Designing a minibinder against the copper chaperone CopZ

The starting design was an 86-residue helical minibinder that lay with its first and third helices against a helical stretch of CopZ, a copper chaperone from Flavobacteriaceae.

Target sequence: MKTEIFVQNVKCGGCGTTISKRLQKLEGVSEVMVDPAEGKIILEHQEEAALDQAPKILKSLGYPLAEVSNSLRDKAKSFVSCGIGRLDKA

Starting design: DEVREFLRALRSFQRQVRRHVRRNGLDDRDLRRKLRRIFRTMLREVREILRRGDDDFDTLNYLLHRDYDRIVELIARARAALAAAQ

Computed backbone of the complex, before any changes:
Amino acid sequence: MKTEIFVQNVKCGGCGTTISKRLQKLEGVSEVMVDPAEGKIILEHQEEAALDQAPKILKSLGYPLAEVSNSLRDKAKSFVSCGIGRLDKA
Amino acid sequence: DEVREFLRALRSFQRQVRRHVRRNGLDDRDLRRKLRRIFRTMLREVREILRRGDDDFDTLNYLLHRDYDRIVELIARARAALAAAQ
Repeated sequence: MKTEIFVQNVKCGGCGTTISKRLQKLEGVSEVMVDPAEGKIILEHQEEAALDQAPKILKSLGYPLAEVSNSLRDKAKSFVSCGIGRLDKA
Repeated sequence: DEVREFLRALRSFQRQVRRHVRRNGLDDRDLRRKLRRIFRTMLREVREILRRGDDDFDTLNYLLHRDYDRIVELIARARAALAAAQ
């Protein structure tokens, strides 16, 4: 199954690295693709249970769903998540 | 408050950068000093922009990403130097 998830605060490929690494640890997730330009995540998964956890994990990293509130705490977390992702690429 | 939340996030990032440097065998006194200077700059930028009480997140985003570039470059140079030393 492939599901598209749209989030806020994704600015660069570093954000994508962080998101991909974290979501691939979910049970039933086989592939994670991130399009930073559109703030889009494509989740390839075997179980719908992964869809219950993905939004919670994304918010904890600073990437709330497009239709959800975007707090200062979320923005602060996204800056850190992006920085970590850029570090991992280096 | 807002400033405190951001500063806590940046300090968490600083710890993760230090861990990355150590794990990759890049930890030395000169690199630590240069990184500490950049983090001090990042903390100052957050304090200055957010203390004013305006929501200039575009400026903050630009400055922090510039600082990220400096961190990544320093680490890349340290990694290259290690590789050259055999």

On the first helix, Phe6 rested against the target's Leu72, Lys75, Ala76 and Phe79, and Phe13 covered the target's Val80, Gly83 and Ile84. On the third, Tyr68 hydrogen-bonded to the backbone of target Phe79. Binder Glu5 and Asp69 formed salt bridges with target Arg73 and Arg86, respectively.

All structures and binding effects described here were computed, and none was measured. Each candidate was compared with its parent sequence, the best design up to that point. Mutations always refer to the binder.

1. The first candidate changed glutamate 2 to lysine, phenylalanine 13 to arginine, phenylalanine 57 to methionine and histidine 65 to serine. These residues had touched target Leu72, Lys75 and the stretch from Phe79 to Ile84. What followed for predicted binding was severe impairment. No reliable bound arrangement emerged. Placing arginine on a nonpolar patch was a plausible cause, though the mutations could not be separated.

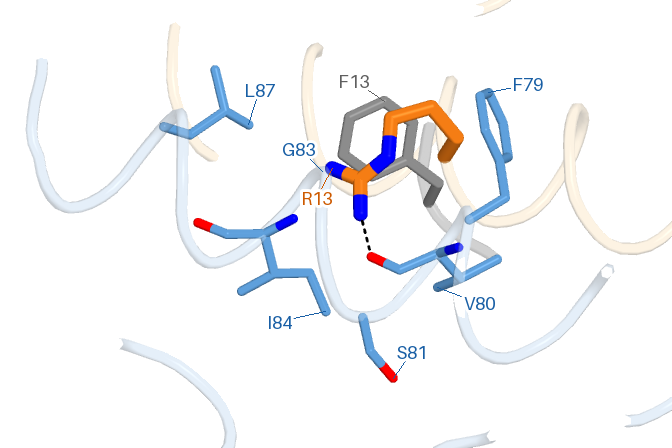
Phenylalanine 13 to arginine near target Val80, Gly83 and Ile84, with the old side chain gray, the new one orange and target residues blue. In every panel, a dashed line is a polar contact in that particular model; the text follows the consensus of the predictions, so the two can differ.

2. Phenylalanine 6 to valine replaced the ring lying on target Leu72, Lys75, Ala76 and Phe79, while valine 17 to methionine replaced a residue grazing target Leu87. The candidate was predicted to bind about as well as the parent sequence, which was kept. Val6 reached only Leu72, but Met17 and binder Phe13 now met Leu87, so gains may have offset losses.

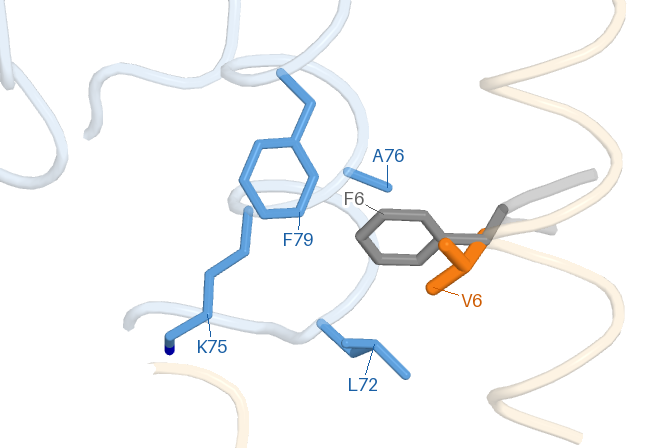
Phenylalanine 6 to valine beside target Leu72, Lys75, Ala76 and Phe79.

3. Glutamine 16, which touched target Ile84, went to tyrosine, and isoleucine 75, at the fringe of target Leu87, went to valine. Predicted affinity rose, and this became the parent sequence. Tyr16 covered Ile84 and Leu87 and hydrogen-bonded to target Asp88, while Val75 settled against Leu87. Fuller burial of that leucine probably helped.

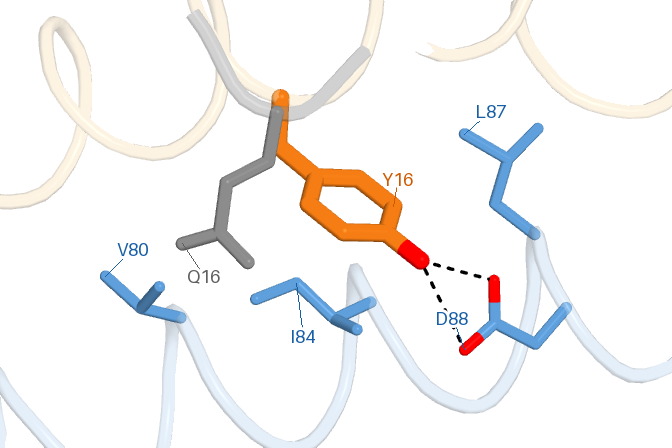
Glutamine 16 to tyrosine beside target Ile84, Leu87 and Asp88.

4. The binder was changed by glutamate 2 to proline, leucine 10 to threonine, phenylalanine 13 to glutamate and phenylalanine 57 to isoleucine. The old residues had contacted target Leu72, Lys75, Phe79, Gly83 and Ile84. Predicted binding suffered greatly, and the complex could not be modelled with confidence. Polar groups at 10 and 13 probably suited the greasy surface poorly.

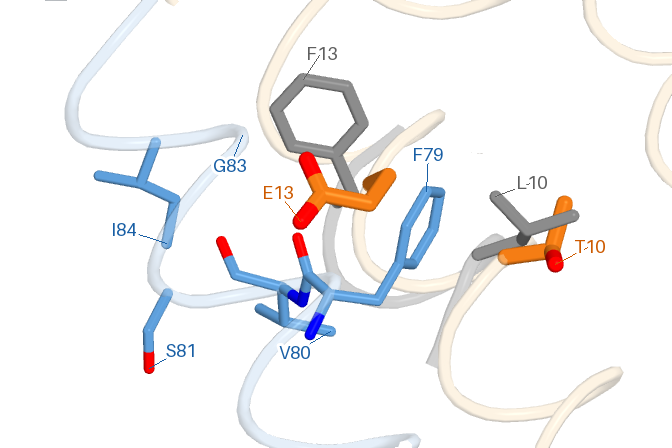
Phenylalanine 13 to glutamate and leucine 10 to threonine near target Phe79, Gly83 and Ile84.

5. Phenylalanine 13, tyrosine 16 and histidine 20 all went to lysine, and tyrosine 68 to leucine. Together they had covered target Phe79, Gly83, Ile84 and Leu87. This candidate was predicted to bind far more loosely, with no dependable placement. Clustered positive charges likely made a poor substitute for rings, and leucine had no hydroxyl for the target backbone.

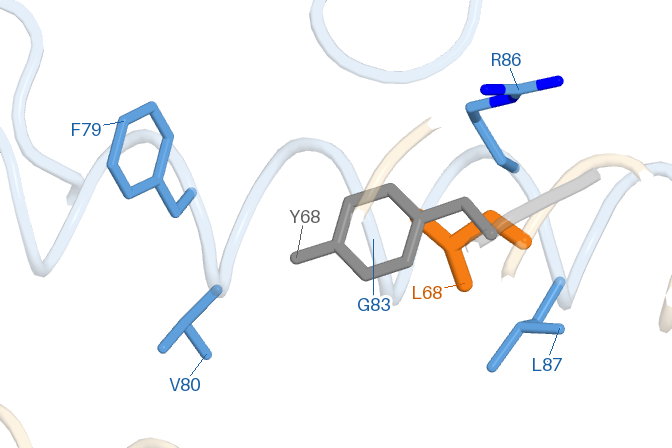
Tyrosine 68 to leucine near target Phe79, Gly83 and Arg86.

6. Next came glutamate 5 to alanine, phenylalanine 6 to arginine, valine 72 to glutamine and arginine 79 to phenylalanine. Phe6 had lain on target Leu72, Lys75 and Ala76, and Val72 on target Arg86, while the others made only glancing contact. Predicted affinity fell steeply, leaving the binding mode uncertain. Arg6 may have been repelled by target Arg73 and Lys75.

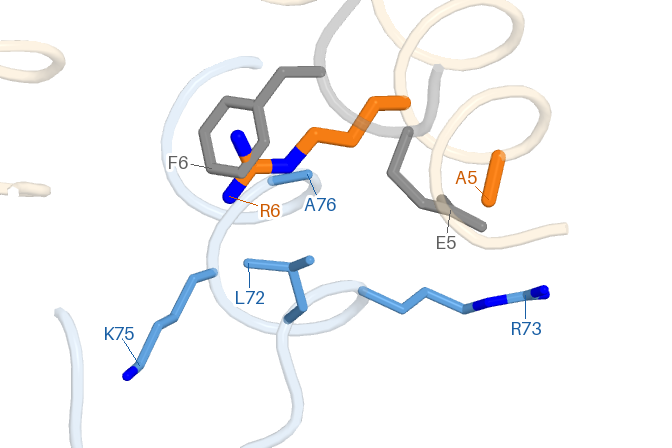
Phenylalanine 6 to arginine and glutamate 5 to alanine near target Leu72, Arg73, Lys75 and Ala76.

7. Histidine 20 to phenylalanine altered a contact with target Leu87, and tyrosine 68 to phenylalanine altered the residue bonded to the backbone of target Phe79. There was no net effect on predicted binding, and the parent sequence stayed. Both rings kept their packing partners, but the hydrogen bond disappeared. New contacts, from binder Leu50 to target Leu72 and binder Asn61 to Phe79, may have compensated.

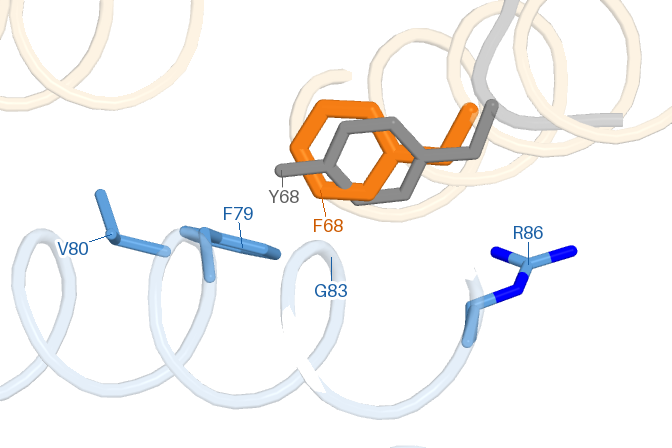
Tyrosine 68 to phenylalanine beside target Phe79 and Gly83.

8. Glutamate 5 to glycine and asparagine 61 to tyrosine replaced residues that only brushed the target, the former at Arg73 and Ala76, the latter at Lys11 and Phe79. Predicted binding was much like that of the parent sequence, which remained. Tyr61 leaned on Lys11 and Phe79, while Gly5 made no lasting contact. Added contact thus did not guarantee a gain.

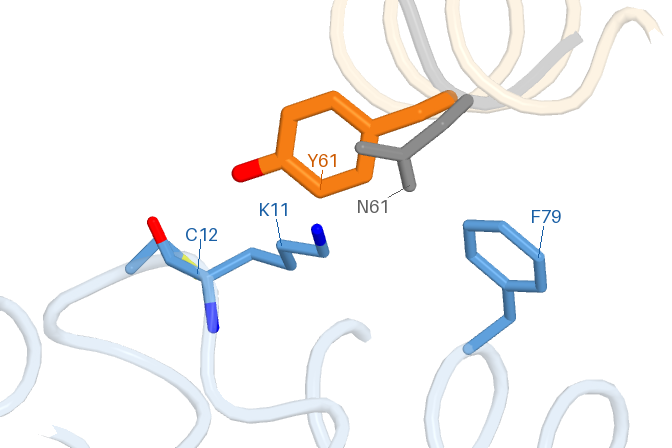
Asparagine 61 to tyrosine beside target Lys11 and Phe79.

9. Tyrosine 16, which engaged target Ile84, Leu87 and Asp88, went back to glutamine, and arginine 79, just within reach of target Ala90, went to glutamate. Predicted affinity dropped sharply, and no convincing complex formed. Losing the ring probably hurt, but the starting design had docked with Gln16, so the charge reversal may also have mattered.

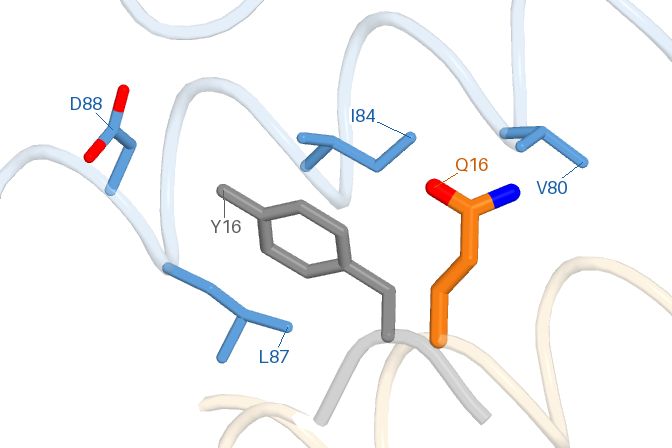
Tyrosine 16 to glutamine near target Ile84, Leu87 and Asp88.

10. The binder received tyrosine 16 to tryptophan, histidine 20 to methionine, leucine 64 to valine and valine 75 to glutamine. Leu64 had touched target Phe79 and the others target Leu87, with Tyr16 also reaching Ile84 and Asp88. Predicted binding was enhanced, giving a new parent sequence. Trp16 spanned Ile84, Leu87 and Asp88, Met20 kept to Leu87, and Gln75 hydrogen-bonded to that leucine's backbone. Binder Ile71 also reached Leu87, and Leu60 and Asn61 joined Val64 around Phe79. Closer enclosure of these two hydrophobic target residues was the likely benefit.

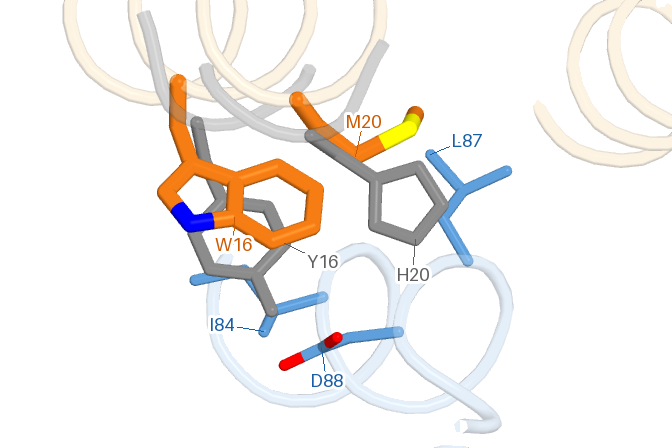
Tyrosine 16 to tryptophan and histidine 20 to methionine beside target Ile84, Leu87 and Asp88.

11. Phenylalanine 6 to arginine was paired with methionine 20 to tryptophan, at the contacts with the target's Leu72 patch and Leu87, respectively. The candidate was predicted to bind much more weakly and had no trustworthy docked position. Arginine again faced a positively charged neighborhood, although the bulk of Trp20 could have contributed.

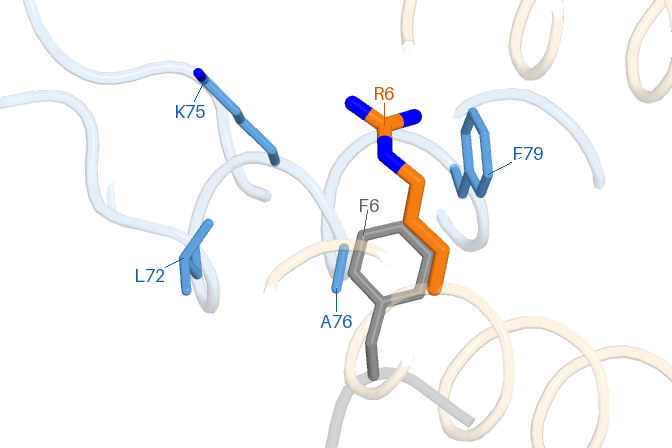
Phenylalanine 6 to arginine near target Leu72, Lys75, Ala76 and Phe79.

12. Phenylalanine 13, lying over target Val80, Gly83, Ile84 and Leu87, went to tyrosine, and methionine 20, on Leu87, went to phenylalanine. Predicted affinity increased, and the candidate was carried forward. Tyr13 gave up Leu87 but hydrogen-bonded to the backbone of Gly83, and Phe20 touched both Leu87 and target Asp88. These gains apparently outweighed the loss of binder Gln75's hydrogen bond.

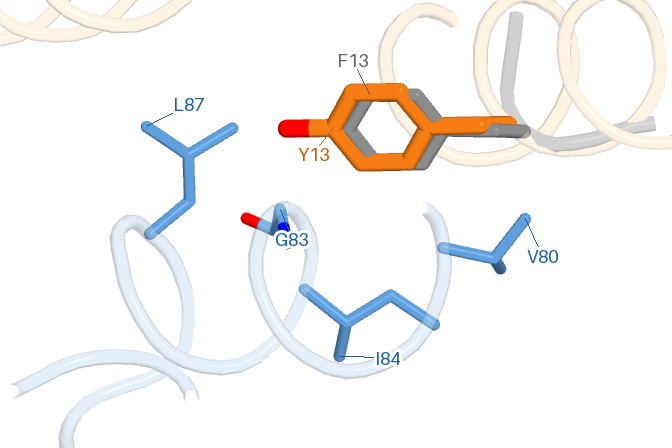
Phenylalanine 13 to tyrosine beside target Val80, Gly83 and Ile84.

13. The mutations were glutamate 2 to arginine, at the edge of target Leu72, and phenylalanine 6 to tryptophan, on the patch from Leu72 to Phe79. Predicted binding was badly impaired, with no well-defined complex. Tryptophan may have been too large there, or Arg2 unwelcome near the target's basic residues.

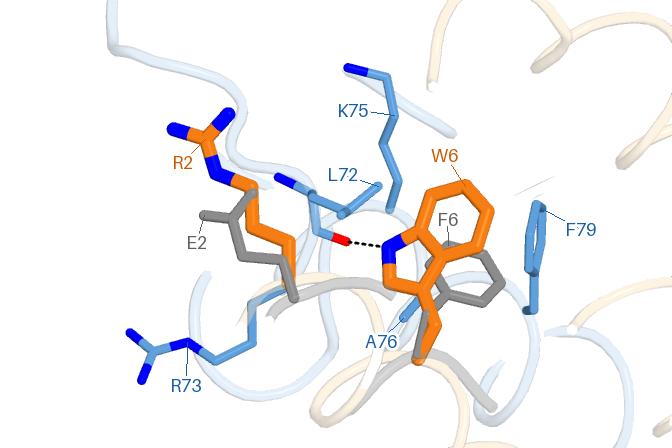
Phenylalanine 6 to tryptophan and glutamate 2 to arginine near target Leu72, Arg73 and Lys75.

14. Glutamate 5, then in a salt bridge with target Arg73, went to arginine. Tyrosine 68, bonded to target Phe79 and resting on Gly83 and Arg86, went to serine. The candidate was predicted to bind far less tightly. Arg5 sat close to the like charge of Arg73, Ser68 scarcely reached the target, and binder Tyr13 lost its hydrogen bond. Repulsion and lost packing probably both counted.

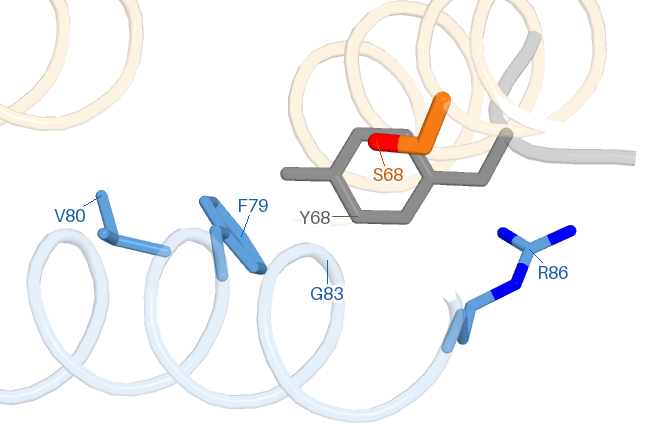
Tyrosine 68 to serine beside target Phe79, Gly83 and Arg86.

15. Tryptophan 16 to tyrosine changed the ring on target Ile84, Leu87 and Asp88, and tyrosine 68 to phenylalanine changed the one bonded to target Phe79. Predicted affinity fell. Tyr16 regained its hydrogen bond to Asp88, but Phe68 made none, and binder Ile71 and Gln75 left Leu87 despite some new contacts elsewhere. Since Phe68 had been tolerated in candidate 7, the smaller ring at 16 may have shared responsibility.

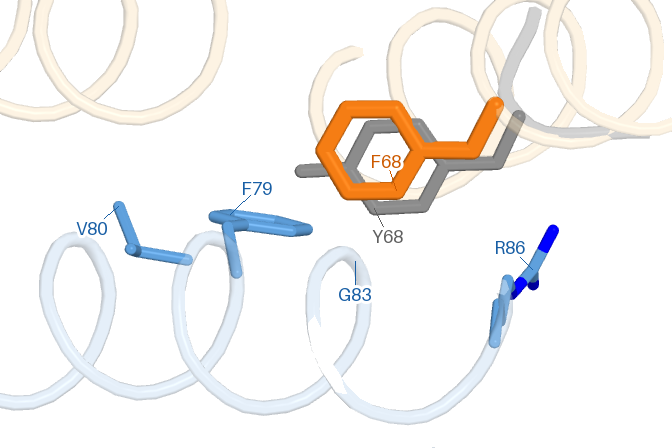
Tyrosine 68 to phenylalanine beside target Phe79, Gly83 and Arg86.

16. The binder was changed by phenylalanine 6 to glutamine, on the target's Leu72 patch, and arginine 23 to glutamate, at the margin of target Asp88. A large loss of predicted binding followed, and the binder's position became unclear. Glutamine probably covered the nonpolar patch poorly, and Glu23 may have repelled Asp88.

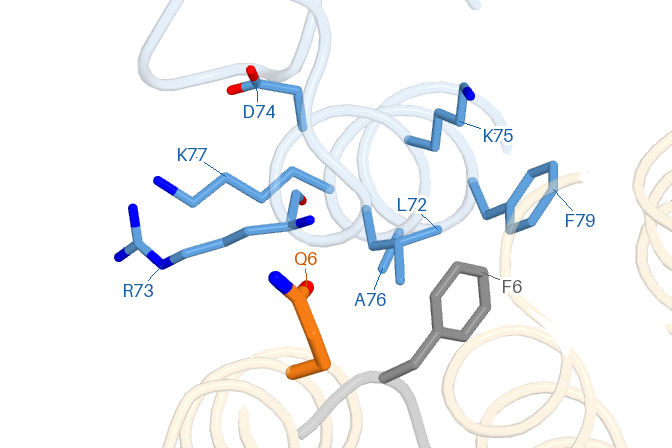
Phenylalanine 6 to glutamine near target Leu72, Lys75, Ala76 and Phe79.

17. Phenylalanine 6 to tryptophan came with tyrosine 13 to threonine, replacing the rings over target Leu72 to Phe79 and Val80 to Ile84. Predicted binding was far looser, and no credible complex was found. Threonine was probably too short to stand in for tyrosine, and crowding by Trp6 remained possible.

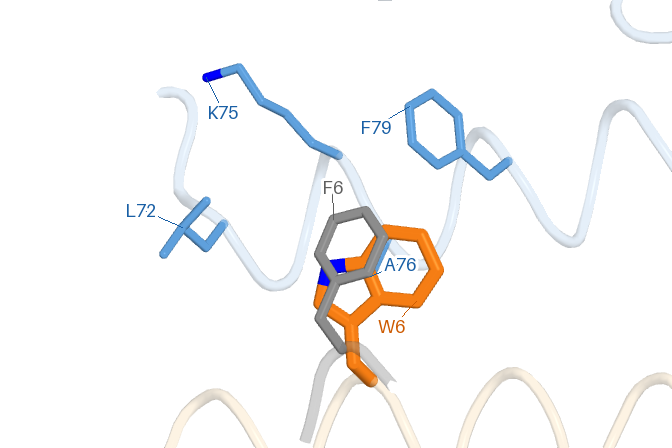
Phenylalanine 6 to tryptophan near target Leu72, Lys75, Ala76 and Phe79.

18. Glutamate 5 to lysine and tyrosine 13 to phenylalanine replaced the partners of target Arg73 and the target Gly83 backbone. Predicted affinity declined. Phe13 kept its packing but lacked the hydrogen bond, and Lys5 put a positive charge beside Arg73. Either could have explained the loss.

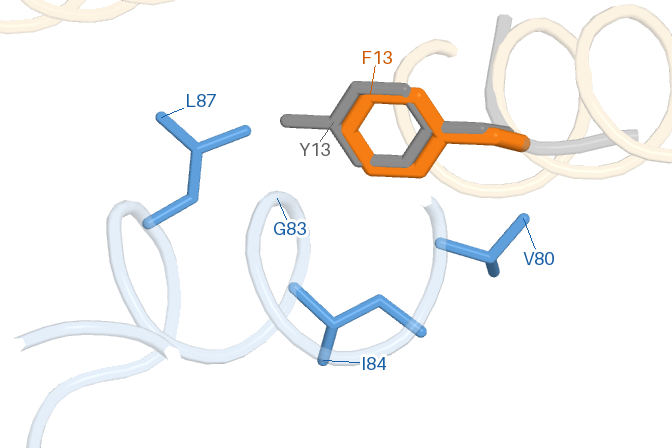
Tyrosine 13 to phenylalanine beside target Val80, Gly83 and Ile84.

The best design overall was candidate 12, which had a confidently modelled interface and was predicted to bind far better than the starting design. It carried five changes: Tyr13, Trp16, Phe20, Val64 and Gln75.

Final design: DEVREFLRALRSYQRWVRRFVRRNGLDDRDLRRKLRRIFRTMLREVREILRRGDDDFDTLNYLVHRDYDRIVELQARARAALAAAQ

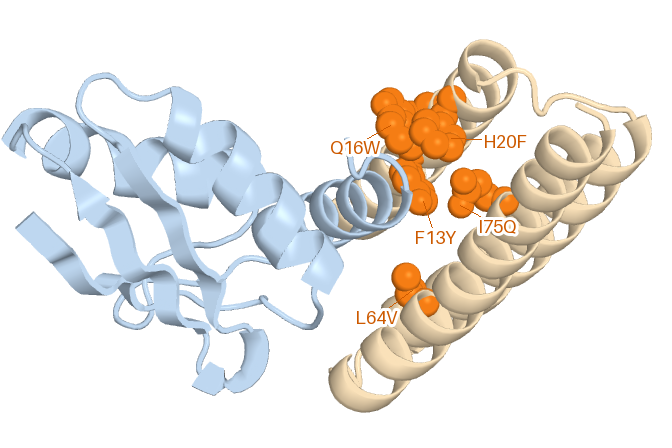
The whole final complex, with the target pale blue, the binder pale orange and side chains that differ from the start as orange spheres.

The predictions favored a binder that covered the target's nonpolar face from Leu72 to Leu87 with aromatic rings. At binder position 6 they favored phenylalanine, though valine was tolerated alongside Met17. At 13 they favored tyrosine, which could lie over target Gly83 and bond to its backbone. Tryptophan at 16 and phenylalanine at 20 suited target Leu87 and its neighbors. Position 68 appeared to need a ring against target Phe79, preferably tyrosine. The best design also kept the acidic Glu5 and Asp69 opposite target Arg73 and Arg86.

The predictions disfavored positive charge at binder position 5, arginine, glutamine or tryptophan at 6, charged or small polar residues at 13, and loss of the rings at 16 and 68. Because every candidate combined mutations, these preferences were inferred from patterns across candidates, and none was isolated.